A binder for this site had to cover a largely helical patch where leucine, isoleucine, valine and tyrosine lie beside acidic and basic side chains, burying the greasy surface without leaving the charges unpartnered. The target was a bacterial TNase-like domain-containing protein. Nothing here rests on binding measurements: every structure and effect is a prediction.

Target sequence: MYEYKAKIIEVYDGDTFTFEVDLGFSITVKEKIRLAGINTPEVRGKSKLEGIVVRDYVRDIILGKEVTIQVFKKGKFGRYIAYVFFDASFMTNGEEGIPCNLTEHLLEKNYGVEFMSDRF

Starting binder, 80 residues: SEYERLLAELAAAGNTQELYGVLHPLLQLIKKEKSKAMRIDVLSRIEAIAKQLAKEAKTEDAKRKYAFMAEVVQETIESQ

Here is the predicted structure of the unmutated complex.
């Protein structure tokens, strides 16, 4: 499992993002994350309204911000399967620098369901 | 009723994070509602609230978010 400091530059829905790492020397890496352990409502079709509510919530807390990414593996579809840890100080009423697991946070708010992909 | 309580909280939302926090449980109730007429009634009231919040919004960012939400709610009403 590898950890990276990265900036979230796109949030497509509640569980799919693009992160950016600047390696220096005019090199920037941009890769997609599939958030591990959760399935959030789709932003299309019958669940569109619910999906947009969850997506916009996630955008407000991580978009444009530096996060810590714990990568398990790169999936078959060119996305990293990863946990995301964000600074939740706005919710802890003055406790700074306490990382929050985004998957656990969204599950606690009932914004998605536990997802058990690729295991038997 | 729980609908009326949540609708009142939604109307009193002071920012988009408060809006999402009230809207999500309200949508869960609507999802379980078997009456089409009731689903449309509650969704219509959500749309009206979102439009009013857009009118009252103090930033262009909040205004755009509230207005977009009203549009998505209207689409959802049409799909009932």
């Amino acid at each position: 499992m590898y950890e990276y400091k990265a900036k979230i530059i796109e949030v497509y829905d509640g569980d799919t993002f693009t992160f950016e790492v600047d390696l220096g020397f005019s090199i920037t890496v941009k890769e997609k994350i599939r958030l591990a352990g959760i399935n959030t409502p789709e932003v299309r079709g019958k669940s569109k309204l619910e999906g947009i509510v969850v997506r916009d919530y996630v955008r407000d807390i991580i978009l444009g911000k530096e996060v810590t990414i714990q990568v398990f593996k790169k999936g078959k579809f060119g996305r990293y399967i990863a946990y995301v840890f964000f600074d939740a100080s706005f919710m802890t009423n003055g406790e700074e620098g306490i990382p929050c697991n985004l998957t656990e946070h969204l599950l606690e708010k009932n914004y998605g369901v536990e997802f058990m992909s690729d295991r038997f | 009723s729980e609908y009326e309580r949540l609708l009142a909280e939604l109307a009193a939302a002071g920012n988009t994070q408060e809006l999402y926090g009230v809207l999500h449980p309200l949508l869960q109730l609507i999802k379980k509602e078997k009456s089409k007429a009731m689903r449309i009634d509650v969704l219509s009231r959500i749309e009206a609230i979102a439009k009013q919040l857009a009118k009252e919004a103090k930033t262009e960012d909040a205004k755009r978010k509230y207005a977009f939400m009203a549009e998505v709610v209207q689409e959802t009403i049409e799909s009932q």

The binder presented its helices 2 and 4 to the target. Each mutant was made from, and compared with, the best design so far.

The first mutant, K31L/E75Y, replaced two charged binder residues: Lys31 in helix 2, salt-bridged to target Glu50, and Glu75 in helix 4, salt-bridged to target Lys48. Under these replacements, predicted binding was far worse. No reliable complex emerged. Neither new side chain carries a charge, so the lost pairings were a likely cause, though their shares could not be separated.

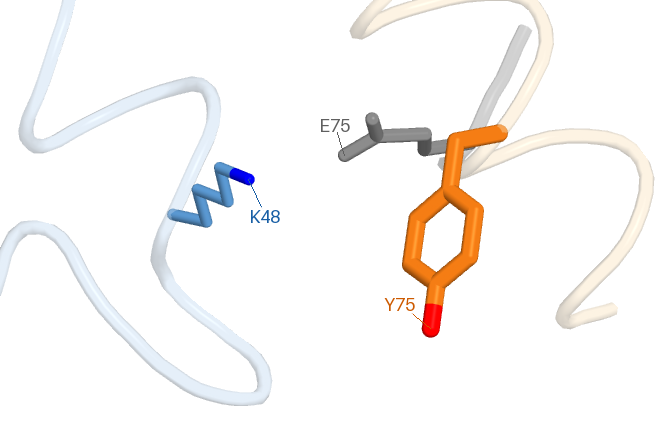
E75Y near target Lys48, overlaid on the earlier pose, with the old side chain gray, the new one orange and target residues blue. Dashes in these pictures mark polar contacts in a single prediction; the text follows the consensus of the predictions, so the two can differ.

Y20N/H24Q changed two rings on binder helix 2. Tyr20 had rested against target Asp56 and Tyr57, while His24 touched target Glu50, Asn110 and Tyr111 and hydrogen-bonded to the Asn110 backbone. Predicted binding fell sharply against the starting design. The binder could not be placed with confidence, perhaps because flexible amides cover this surface less well than flat rings.

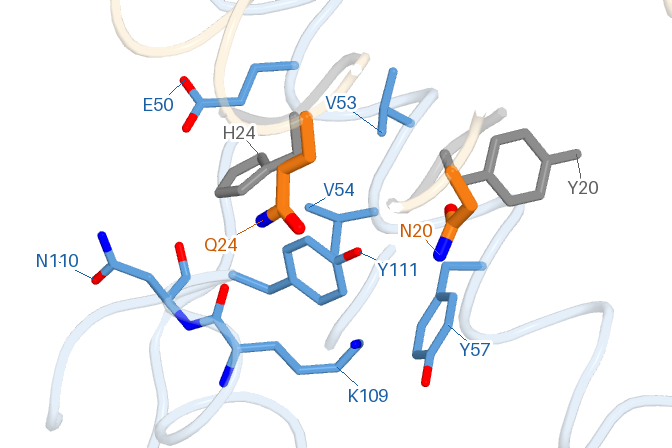
Y20N/H24Q overlaid on the earlier pose, with target Glu50, Tyr57, Asn110 and Tyr111.

E71R reversed a charge on binder helix 4, where Glu71 had no steady contact with the target. Following this replacement, the modelled complex was far more stable, and the mutant became the best design so far. Arg71 made no lasting contact either, and binder His24 lost its packing against Asn110, so contacts did not explain the gain. A more positive binder may have suited the site's acidic residues at long range.

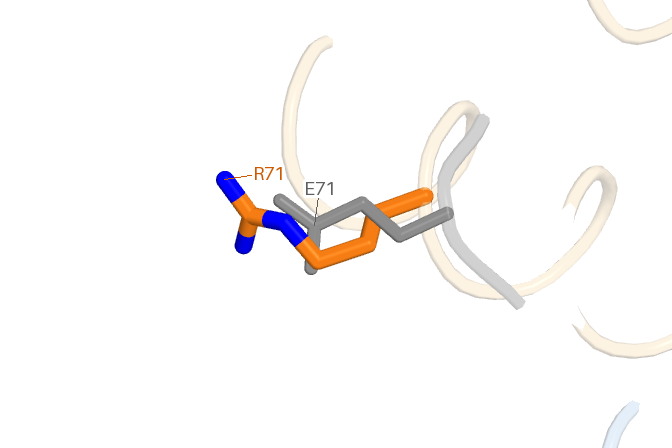
E71R, with no target residue near enough to draw.

In Q17L/Q74R, binder Gln17 in helix 2 had touched target Tyr57 and Asp60 and hydrogen-bonded to the latter, whereas Gln74 in helix 4 had no regular partner. The complex bearing this pair was predicted to be tighter than with E71R alone, and both replacements were kept. Leu17 nestled against target Tyr57, Ile61 and Phe90, with a backbone hydrogen bond to Asp60, and binder Tyr20 traded a contact with target Val53 for one with Asp60. Arg74 did not engage the target. Filling the hydrophobic cluster was a plausible reason, but the added charge may also have counted.

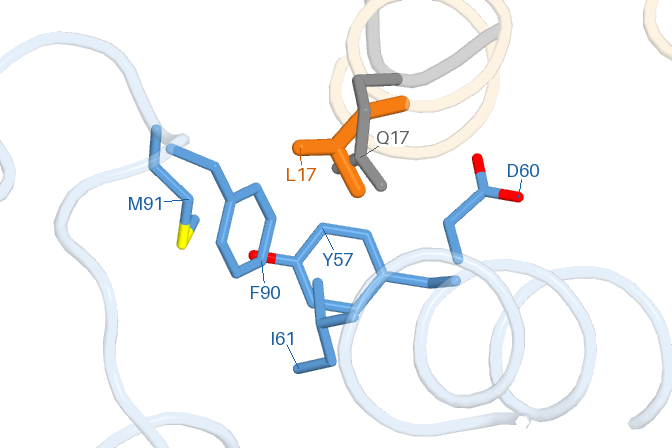
Q17L among target Tyr57, Asp60, Ile61, Phe90 and Met91.

H24Q/L27W altered neighbouring turns of helix 2. Binder His24 by then hydrogen-bonded to target Glu50 and the Asn110 backbone and touched Tyr111, while Leu27 lay against target Leu49 and Glu50. This pair greatly weakened predicted binding and left no dependable pose. Tryptophan may have been too bulky, or the histidine ring may have been missed. H24Q had now appeared in two poor mutants, but never alone.

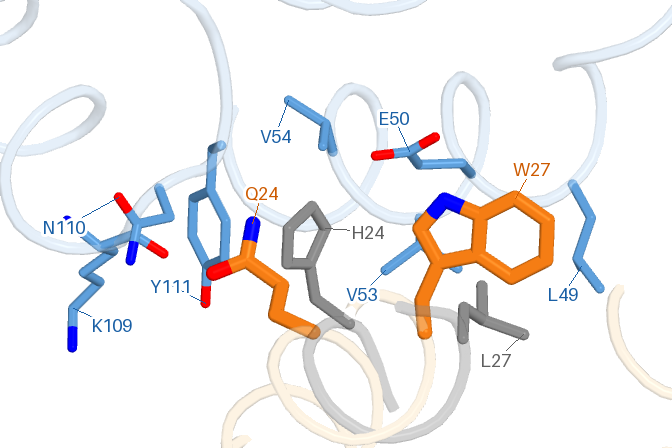
H24Q/L27W overlaid on the earlier pose, with target Leu49, Glu50, Asn110 and Tyr111.

L17M/L43F replaced binder Leu17, in the Tyr57, Ile61 and Phe90 cluster, and Leu43 in helix 3, which only grazed target Leu49. On the modelled evidence, this was a large loss for binding. Yet Met17 kept leucine's partners and also lay against Asp60, Phe43 settled against Leu49, and binder Tyr20 regained Val53. The contacts did not account for the drop. Methionine's flexibility or crowding within the binder by phenylalanine might have contributed.

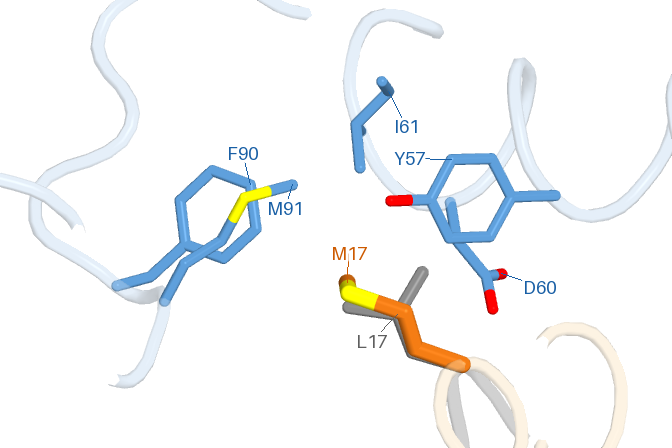
L17M beside target Tyr57, Asp60, Ile61 and Phe90.

L17P/Y20A changed binder Leu17 together with Tyr20, which covered target Asp56, Tyr57 and Asp60. With both replaced, binding was predicted to be worse. Pro17 retained only Tyr57. Ala20 touched Tyr57 and Tyr111, and the backbones of binder residues 20 and 21 hydrogen-bonded to target Tyr111. Binder Lys65 and Val72 gained contacts with target Asp56 and Lys48, respectively, but binder Thr16 lost its bond to Asp60 and Met69 left Val53. The binder seemed to have shifted, only partly making up for the lost surface.

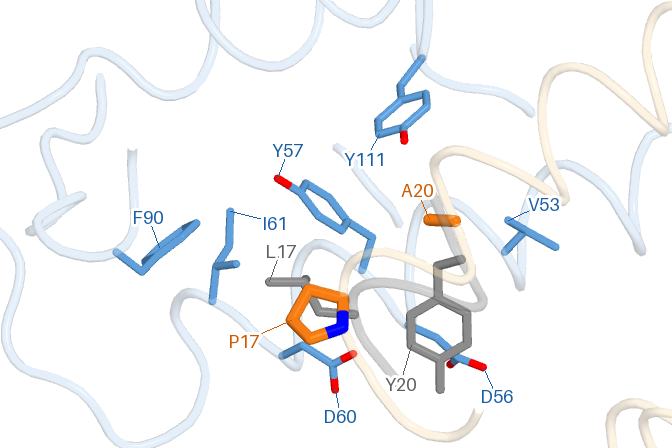
L17P/Y20A with target Asp56, Tyr57, Asp60, Ile61, Phe90 and Tyr111.

F68P replaced the phenylalanine on binder helix 4 that leaned against target Ile52. Computed binding was far below that of the best design so far, with no trustworthy placement of the binder. Proline removes the aromatic ring and lacks the backbone NH that a helix needs, so it probably harmed both contact and fold.

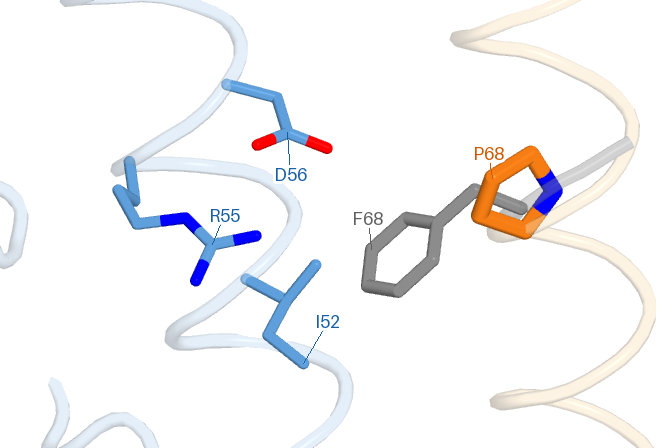
F68P beside target Ile52, Arg55 and Asp56.

L17A shortened the binder leucine that reached target Tyr57, Ile61 and Phe90. After this single replacement, the predicted complex was much less stable. Ala17 merely brushed Tyr57 and Asp60, and binder Tyr20 slipped from Asp60 back to Val53. A methyl group was apparently too small to reach the cluster. L17P/Y20A had also lost Ile61 and Phe90 at a lower cost, possibly because its new contacts compensated.

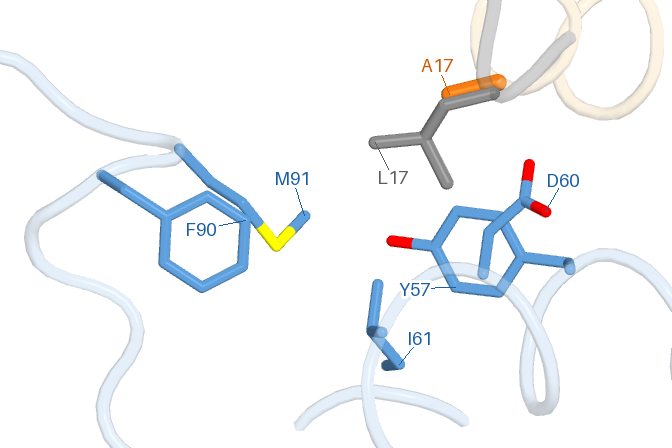
L17A facing target Tyr57, Asp60, Ile61 and Phe90.

Y20T/K31F replaced binder Tyr20, over target Asp56, Tyr57 and Asp60, and Lys31, the partner of target Glu50. The resulting complex was predicted to be far looser than with the best design so far, and its arrangement was uncertain. Threonine offers less surface and favors helices poorly, while phenylalanine cannot pair with a carboxylate. Either change could have been responsible.

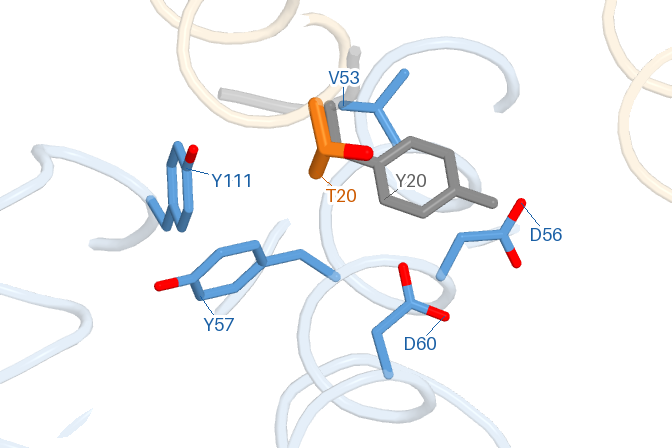
Y20T with target Val53, Asp56, Tyr57, Asp60 and Tyr111.

G21L/V72P changed binder Gly21 in helix 2, in faint contact with target Tyr111, and Val72 in helix 4, set against target Leu49 and Ile52. These replacements severely weakened binding in the prediction, and no credible pose was found. As at position 68, proline probably disturbed helix 4, although leucine may also have crowded Tyr111.

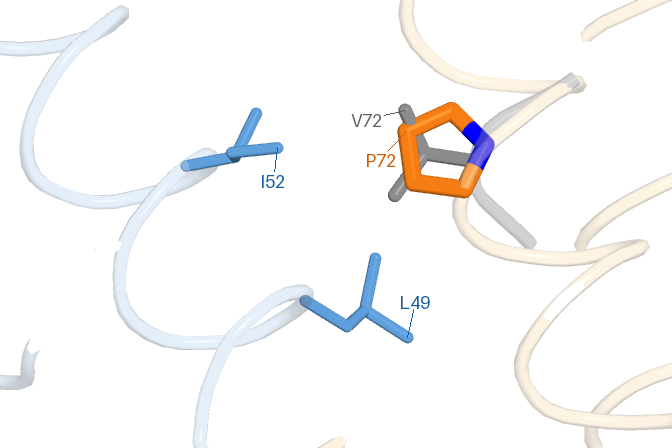
V72P overlaid on the earlier pose, next to target Leu49 and Ile52.

A13T/P25K replaced binder Ala13, in a loop, and Pro25, in helix 2, neither of which touched the target consistently. Judged by the prediction, the pair was a gain for binding, and it was carried forward. Thr13 and Lys25 also stayed clear of the target, so any explanation was indirect. Removing the proline may have steadied the helix bearing binder His24 and Leu27, or the extra positive charge may have helped. Neither replacement was tested alone.

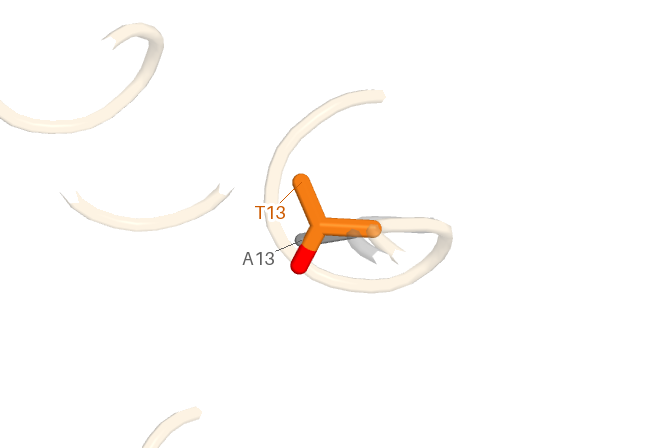
A13T, with no target residue within drawing range.

Y20F removed the hydroxyl from the binder ring that lay over target Asp56, Tyr57 and Asp60. Under Y20F, predicted binding was essentially unaffected, and tyrosine stayed. Phe20 kept the same partners, which suggested that the ring did the work. That fitted the losses with asparagine, alanine and threonine here, though each had come with another replacement.

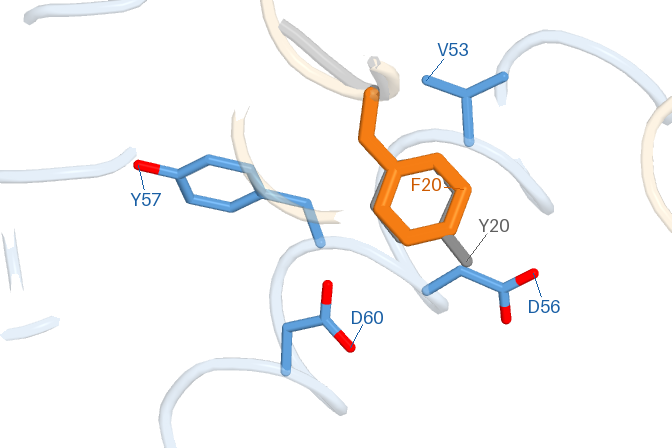
Y20F against target Val53, Asp56, Tyr57 and Asp60.

L27I exchanged binder Leu27, next to target Leu49 and Glu50, for its isomer. Modelled binding was about level with the best design so far, and leucine was retained. Ile27 kept those contacts and added target Val53, while binder Val73 lost Leu49. The spot seemed to accept either shape of a medium aliphatic side chain.

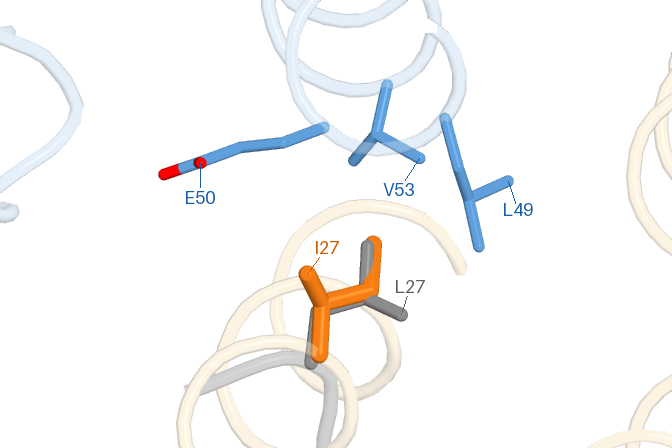
L27I with target Leu49, Glu50 and Val53.

L17R/L23E put charges on helix 2 in place of binder Leu17, at the Tyr57, Ile61 and Phe90 cluster, and Leu23, against target Val53. Following these replacements, the complex was predicted to be far less stable, and the binder had no well-defined position. Burying charge against nonpolar surface was probably costly, even with target Asp60 close to position 17.

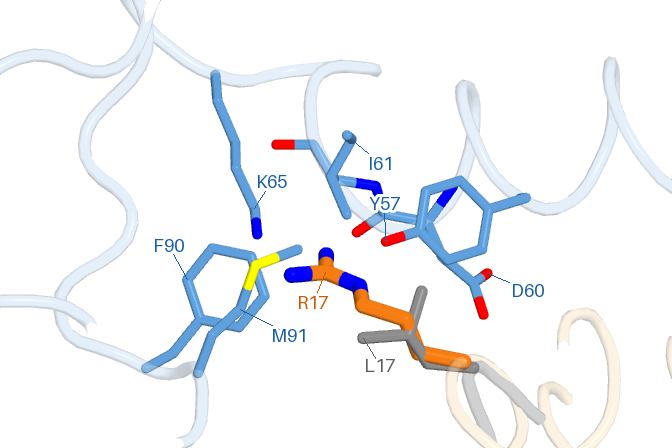
L17R overlaid on the earlier pose, among target Tyr57, Asp60, Ile61 and Phe90.

H24F replaced the binder histidine that hydrogen-bonded to target Glu50 and the Asn110 backbone and touched Tyr111. The modelled complex was likely no different in strength from the best design so far, and histidine remained. Phe24 gave up the hydrogen bonds but lay against target Glu50, Val53, Val54, Asn110 and Tyr111. Broader packing apparently offset the lost polar interactions.

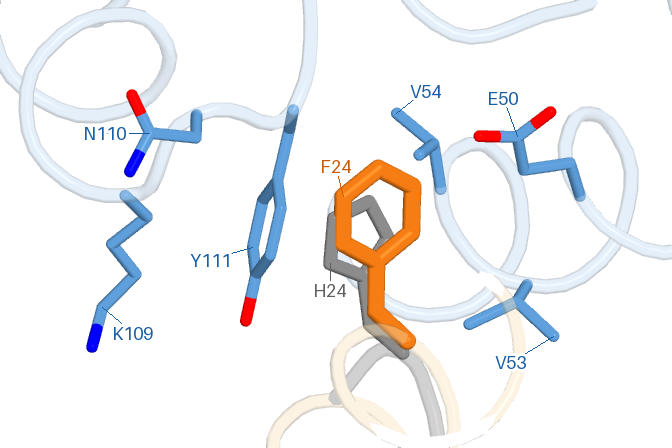
H24F among target Glu50, Val53, Val54, Asn110 and Tyr111.

The best design overall carried A13T/Q17L/P25K/E71R/Q74R. It was predicted to bind far better than the starting binder, through a confidently modelled interface.

Final sequence: SEYERLLAELAATGNTLELYGVLHKLLQLIKKEKSKAMRIDVLSRIEAIAKQLAKEAKTEDAKRKYAFMARVVRETIESQ

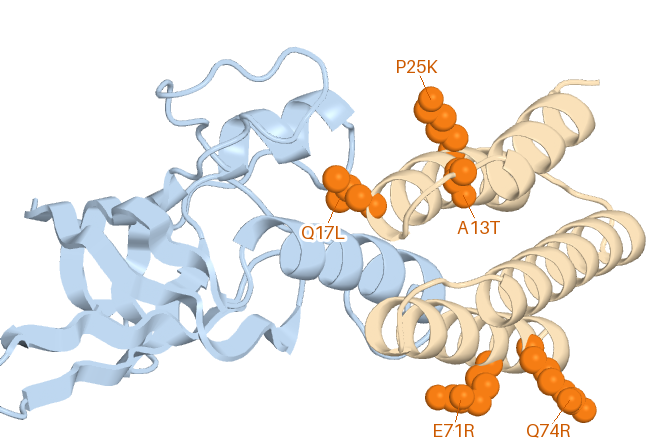
The final complex, with the target pale blue, the binder pale orange and the side chains changed from the start as orange spheres.

For this target, the predictions favored leucine at binder position 17, reaching target Tyr57, Ile61 and Phe90; tyrosine or phenylalanine at 20, over Asp56, Tyr57 and Asp60; histidine or phenylalanine at 24, near Glu50, Asn110 and Tyr111; and leucine or isoleucine at 27, against Leu49. Binder Leu23, Phe68, Met69, Val72, Val73 and Thr76 completed the cover over target Leu49, Ile52 and Val53. The favored designs also kept their polar partners, none tested singly: binder Gln28 and Lys31 for target Glu50, Thr16 and Lys65 for Asp60, and Glu75 for Lys48.

Away from the contacts, the predictions favored arginine at 71 and, less certainly, added positive charge at 25 and 74. They argued against alanine at 17 and proline in helix 4. From paired replacements only, they also argued against charges at 17 and 23, losing the rings at 20 and 24, tryptophan at 27, and trading the salt bridges for hydrophobic side chains.